The starting design was a 122-residue nanobody set against a DUF2513 domain-containing protein from Microcystis aeruginosa. Both chains are numbered sequentially, without an antibody numbering scheme.

Target sequence: MRRNIDLIRLILLDLEKEIEVDLSSYSDNEVNYHKALLIEAGLLDGNVHYPSTHKTDIPDLVIINRITWEGHEFLDKARSDTVWNKAKSLVKEKGLSLSMDIVKISLGEAVKILFHSFV

Starting nanobody: QVQLQESGGGLVQPGGSLRLSCSASGSGLIIKSGGWYRQALGKQRELVANIQKNGSTYYIDSVKGRFTISRDNAKNMVYLQMNSLKPEDTAVYFCNANARILSKRRGLDNYWGQGTQVTVSS

Structure prediction before any mutation:
């Protein structure tokens, strides 16, 4: 399944907020796949279950316990549409492979660029 | 403080039915997902069923077709209807909930009940 970084952000926002983020345009398989990626990346704490009937990288159940400290720090940057859109632009502009490490780096760089700070 | 309280456990004959209830108490509490786990004597705790906030359900194979999980969002309740009970269903059943406390900005956490005994014997 292709990674969708916008869905990663929406899942975290949905877990953080009282008001549900609308995820109805995404299948349960897409949501579960991305929840598992977030757990693997250490942004969520939870448990992943896979079907026993066939080999797949798509979970049939993901149980979320909490957003981790690292997940909250990610969200503190990713919550801003301005920062998020800049970070996505940096990933696309540089032709980088999509990974959680690249997204995290791009978020940090976007914050620096938008505050006109060179460290 | 969030408290989960199970009820509805007991002794039942094989083929019988029980309905477990889980009540979540706490000011400003919203259940995001609910689940039931069980632990038989000498065994590790295992997932039995889960229900997501969108209503999607999950069951382990050994209980499919016999157990039904449901929730009542207005009452902060999660239920497990257990039909066609077998001796191997004997265990302590624990309610589990991932829930948010509205008064806390980072109030999402995972909570457990104290457990209720279900015994299936002739």
């Amino acid at each position: 399944m292709r990674r969708n970084i916008d869905l990663i952000r929406l899942i975290l926002l949905d877990l953080e907020k009282e008001i549900e983020v609308d995820l109805s345009s995404y299948s349960d398989n897409e949501v579960n796949y991305h929840k598992a990626l977030l757990i693997e990346a250490g942004l969520l704490d939870g448990n992943v279950h896979y079907p026993s009937t066939h080999k797949t990288d798509i979970p049939d159940l993901v149980i979320i316990n909490r957003i981790t400290w690292e997940g909250h720090e990610f969200l503190d940057k990713a919550r801003s549409d301005t920062v998020w859109n800049k970070a996505k632009s940096l990933v696309k502009e540089k032709g980088l492979s999509l990974s959680m490490d690249i997204v995290k780096i791009s978020l940090g760089e976007a914050v620096k660029i938008l505050f006109h700070s060179f460290v | 403080q969030v408290q989960l309280q199970e009820s509805g456990g007991g002794l039942v004959q094989p083929g019988g039915s029980l309905r477990l209830s889980c009540s979540a108490s706490g000011s400003g509490l919203i259940i995001k997902s609910g689940g039931w786990y069980r632990q038989a004597l000498g065994k590790q705790r295992e997932l039995v069923a889960n229900i997501q906030k969108n209503g999607s359900t999950y069951y382990i194979d050994s209980v499919k077709g016999r157990f039904t999980i449901s929730r009542d969002n207005a009452k902060n309740m999660v239920y497990l209807q257990m039909n066609s009970l077998k001796p191997e269903d004997t265990a302590v059943y624990f309610c589990n909930a991932n829930a948010r406390i509205l008064s806390k900005r980072r109030g999402l956490d995972n909570y457990w009940g104290q457990g209720t005994q279900v015994t299936v014997s002739s």

The binder's CDR3 lay along the target's I64 to R66 strand and reached L15, E16 and E18. CDR2 touched target D14, D28, D60 and L61, while framework L47 rested on target H49 and I63. In CDR1, K32 hydrogen-bonded to the backbone of target K17. Every structure and outcome here was computed, and none was measured at the bench.

The first mutant combined N to Y at position 98 with L to P at position 108, and the prediction read as a large loss in affinity. Binder N98 had hydrogen-bonded to the backbone of target I64, and L108 had packed against target L15 and R66. Tyrosine is much bulkier than asparagine and proline constrains a loop, so either could have disturbed CDR3. No reliable pose emerged to separate their effects.

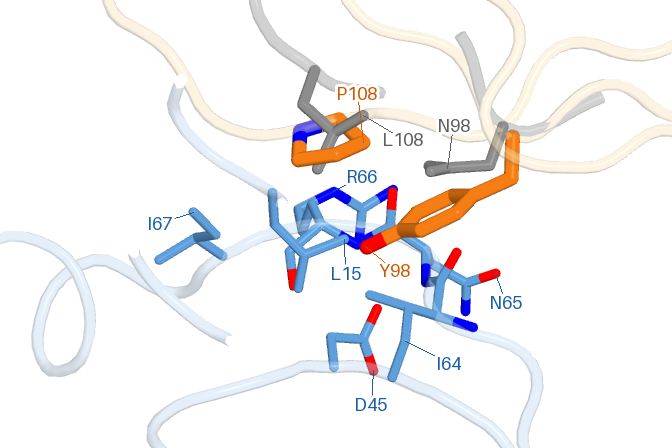
N to Y at 98 and L to P at 108, laid onto the parent's pose near target L15 and I64 to R66, with old side chains gray, new ones orange and target residues blue. Throughout, dashed lines are the polar contacts of just the one model drawn; a bond that most other predictions lack is treated as absent in the text.

The R to E change at position 100 seemed to hurt predicted binding badly. The arginine had hydrogen-bonded to the backbone of target E16, and the mutant could not be placed with confidence. A carboxylate cannot donate such a bond and may have been repelled by target E16 and E18.

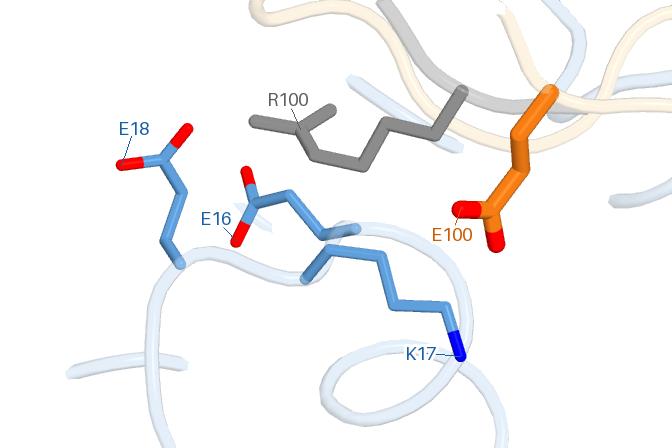
R to E at 100, with target E16, K17 and E18.

L to G at position 102, together with D to S at position 109, left the nanobody a much weaker predicted binder. Binder L102 had rested on target E18, and D109 had formed a salt bridge with target R66. Packing surface and a charge pair were removed together, and the uncertain pose did not reveal which mattered more.

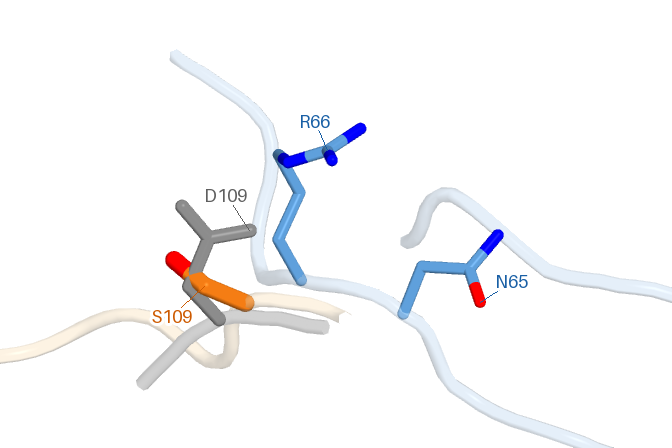
D to S at 109, laid onto the parent's pose beside target N65 and R66.

N to H at position 54 likely disfavored complex formation in the model. The CDR2 asparagine had hydrogen-bonded to target D28. Histidine can also donate a hydrogen bond, but its ring may have presented the donor poorly; the pose was too uncertain to tell.

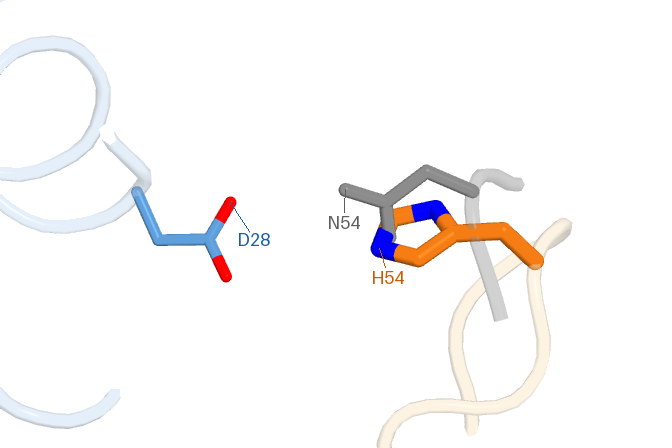
N to H at 54, with target D28.

Relative to the parent sequence, L to V at position 108 made the predicted interaction far weaker. No dependable pose remained. Valine is hydrophobic too, but it is shorter and branches next to the backbone, so it probably could not reach across target L15 and R66 as leucine had.

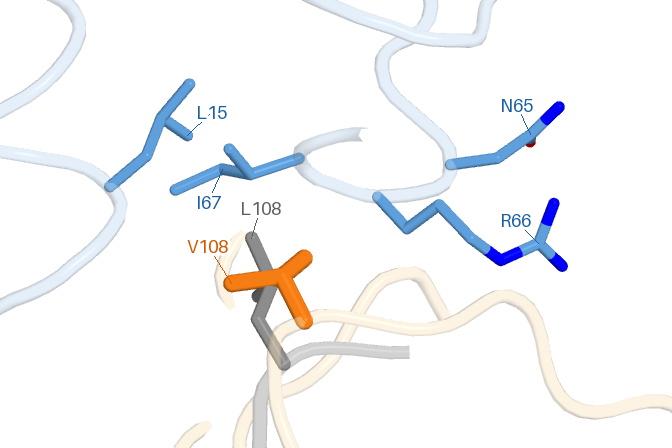
L to V at 108, laid onto the parent's pose near target L15, N65, R66 and I67.

Under Y to I at position 58, the modelled interface became much weaker. The CDR2 tyrosine had lain against target D60 and L61. The mutant found no convincing placement, suggesting that a compact aliphatic group could not replace the broad aromatic face.

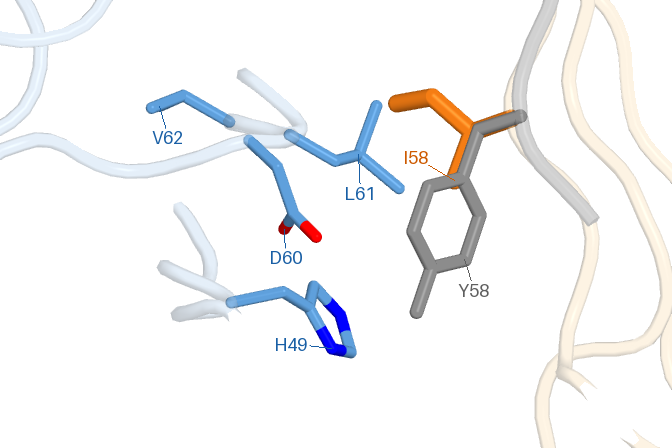
Y to I at 58, laid onto the parent's pose near target H49 and D60 to V62.

For R to F at position 106 with L to G at position 108, the computed verdict was a steep drop in affinity. Binder R106 had packed on target H72 and paired with target D76. Phenylalanine gave up that charge, while glycine removed the side chain covering target L15 and R66. The pose was unreliable, and since even valine had been costly at 108, the phenylalanine could not be judged.

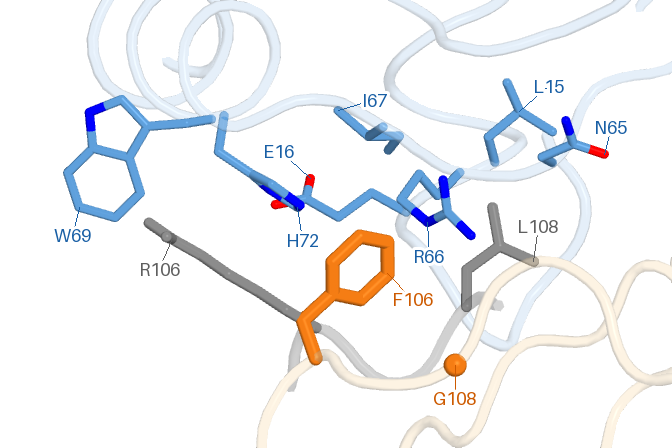
R to F at 106 and L to G at 108, laid onto the parent's pose near target L15, R66, W69 and H72.

Changing Y to R at position 58 and R to Q at position 106 appeared to do great harm to predicted binding. Arginine might have paired with target D60, but it lacked the ring that had covered target L61, and glutamine could not keep the salt bridge to target D76. With no trustworthy pose, the loss could not be apportioned.

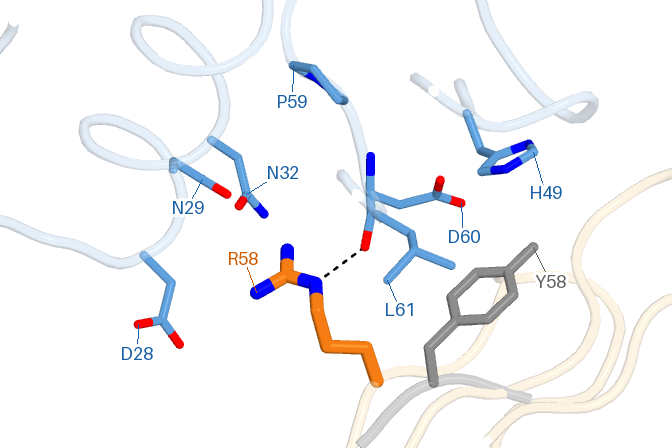
Y to R at 58, with target D28, H49, D60 and L61.

N to D at position 98 and L to F at position 102 gave a far weaker binder in the prediction. Aspartate matches asparagine in shape but lacks the amide donor that probably served the backbone of target I64. Phenylalanine, meanwhile, added bulk beside target E18. The complex was poorly defined, and either change could have been responsible.

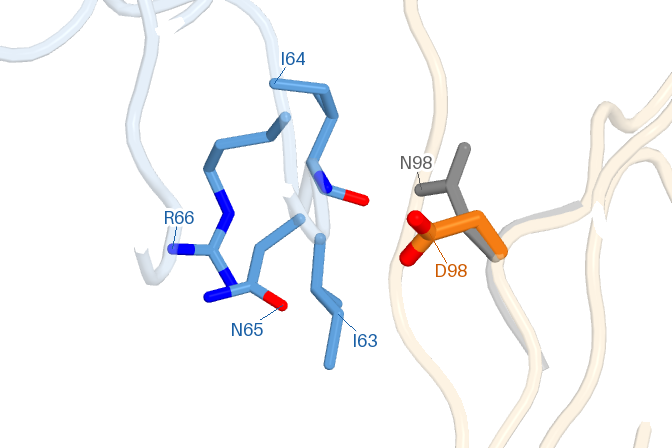
N to D at 98, laid onto the parent's pose along target I63 to R66.

K to E at position 53, paired with N to T at position 110, was predicted to favor complex formation. Binder K53 had formed a salt bridge with target D14 and touched E20. The glutamate paired with target K17 instead, though it sat close to the like charge of D14, which now formed a salt bridge with binder K32. At 110, simple packing on target N65 gave way to hydrogen bonding with its backbone and side chain. Binder R100 also gained packing on target K17, while L47 lost touch with target I63. Neither change could be credited alone, and both entered the parent sequence.

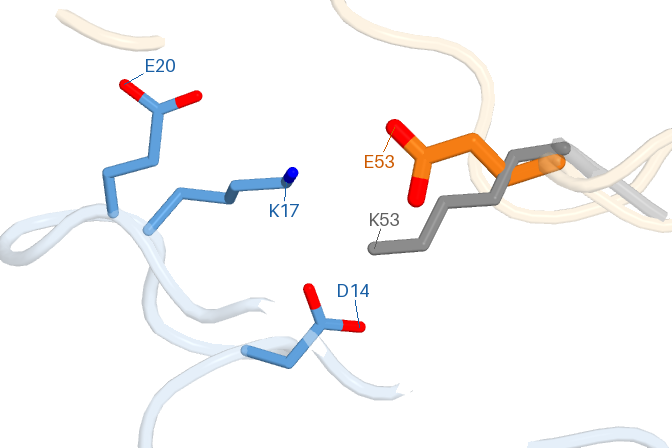
K to E at 53, with target D14, K17 and E20.

Compared with this new parent, N to Q at position 50 made the computed interaction much weaker. The asparagine had packed on target L61, and the mutant had no well-defined pose. The amide was retained, so its longer, more flexible linkage may have fitted poorly against the strand.

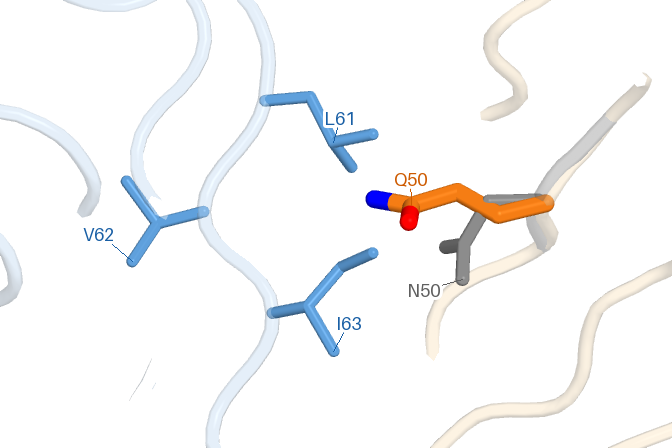
N to Q at 50, laid onto the parent's pose beside target L61 to I63.

With R to L at position 106, the predicted interface weakened sharply. In the current parent, the arginine lay against target W69 and H72, whereas leucine kept no stable contact. The pose shifted: binder L47 gained packing on target H49, but K32 lost its salt bridge to target D14 and N54 its hydrogen bond to target D28. Arginine's reach and flat, charged tip plausibly suited those aromatic rings better.

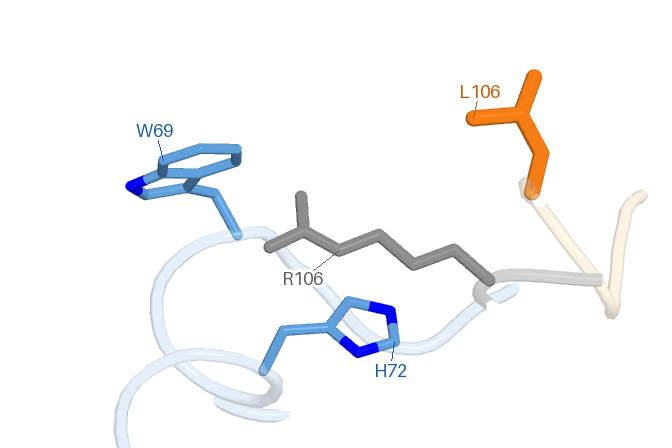
R to L at 106, with target W69 and H72.

N to H at position 50 probably made no real difference to computed affinity. Histidine kept the packing on target L61 and extended it to I63. Elsewhere, binder N98 traded the side chain of target N65 for its backbone, T110 gained packing on N65, and R105 lost a salt bridge to target D76. The gains and losses may have cancelled. Since histidine was tolerated and glutamine was not, shape seemed to matter more than size. The parent kept N50.

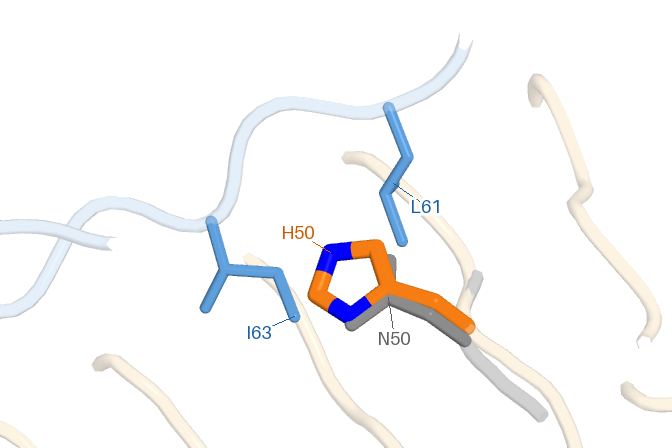
N to H at 50, with target L61 and I63.

The R to W change at position 100 seemed to help predicted binding. Arginine had hydrogen-bonded to the backbone of target E16 and packed on E16 and K17; tryptophan bonded to the backbone of target L15 and packed on L15 and K17. Unlike the earlier glutamate, indole retained a donor, and its broad face presumably suited the leucine and the lysine's aliphatic stem. Binder L108 also gained packing on target I64 and N65. The improvement came even though binder N54 and S56 let go of target D28, and K32 lost target D14 and approached the like charge of target K35. W100 was carried forward.

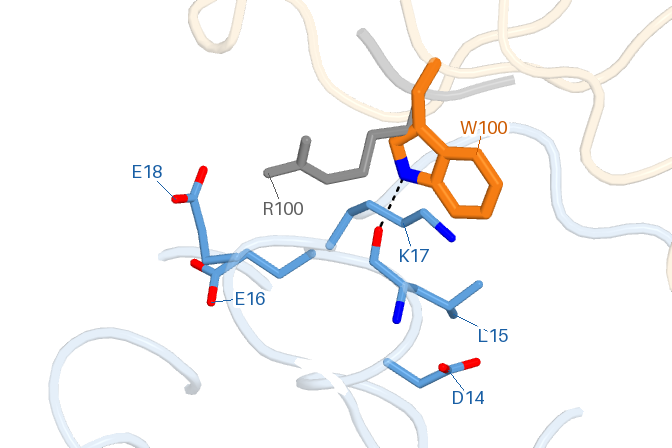
R to W at 100, with target D14 to E18.

L to P at position 108, this time alone, left a far weaker predicted binder. Leucine had been seated on target I64, N65 and R66, whereas proline only grazed L15 and N65 to I67. As with valine, the likely shortcoming was reach, perhaps compounded by a stiffer backbone.

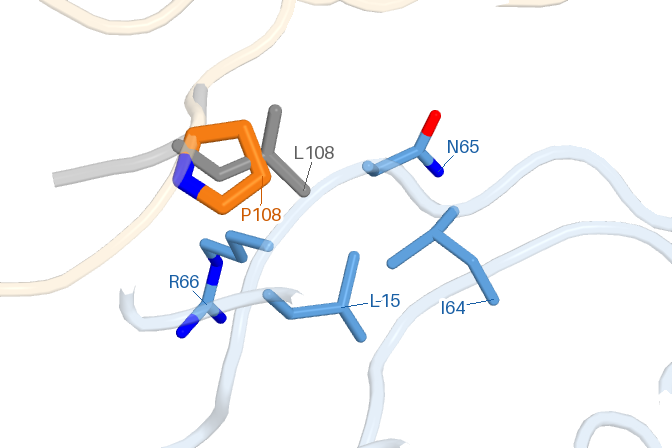
L to P at 108, with target L15 and I64 to R66.

Y to P at position 58 was expected to strongly disfavor complex formation. The packing on target D60 and L61 gave way to an unresolved pose. Like isoleucine, proline offered no aromatic face, and it may also have distorted the binder's backbone.

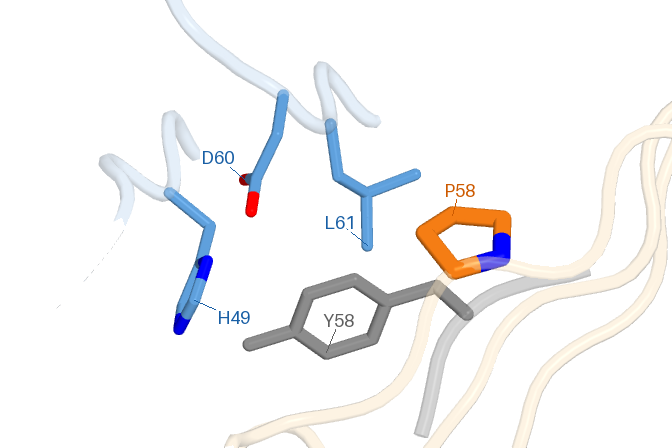
Y to P at 58, with target H49, D60 and L61.

Against the parent sequence, T to S at position 110 made the predicted interaction stronger. Threonine by now only packed on target N65, and serine did the same. Binder E53 no longer sat close to the like charge of target D14, but the contacts did not explain how dropping a methyl group at 110 helped. The change was kept.

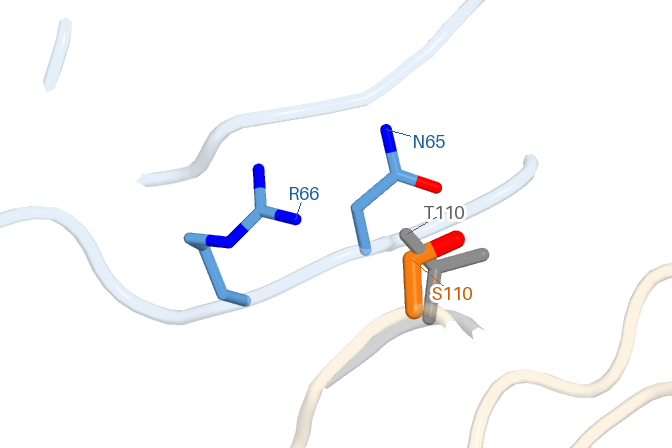
T to S at 110, with target N65 and R66.

This mutant was the best overall. Carrying E53, W100 and S110, it had a confidently modelled interface and was predicted to bind far better than the starting design.

Final nanobody: QVQLQESGGGLVQPGGSLRLSCSASGSGLIIKSGGWYRQALGKQRELVANIQENGSTYYIDSVKGRFTISRDNAKNMVYLQMNSLKPEDTAVYFCNANAWILSKRRGLDSYWGQGTQVTVSS

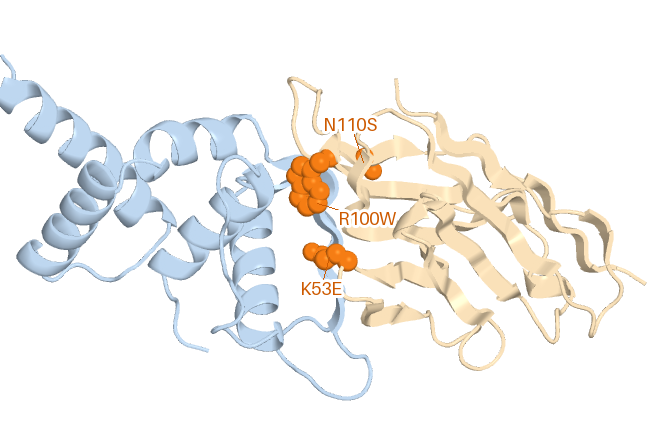
The whole final complex, with the target pale blue, the binder pale orange and side chains that differ from the start as orange spheres.

Taken together, the predictions favored a binder that covered the target's D60 to R66 strand and the adjoining L15 and K17. On the binder, that meant an aromatic Y58 over target D60 and L61, L47 against H49 and I63, and asparagine or histidine at 50 against L61. In CDR3, they favored tryptophan at 100, with its donor and broad face, a full-length leucine at 108, and a small serine at 110 beside target N65. Binder N98 hydrogen-bonded to target I64 and N65, and D109 paired with target R66 and the backbone of N65, although neither was changed alone. Arginine at 106 was preferred to leucine despite lying outside the final contacts, while the bonds to target D28 appeared dispensable once W100 was present. The changes to avoid, by these predictions, were shortening the side chain at 108, removing the ring at 58, and introducing glutamate at 100, glutamine at 50 or histidine at 54.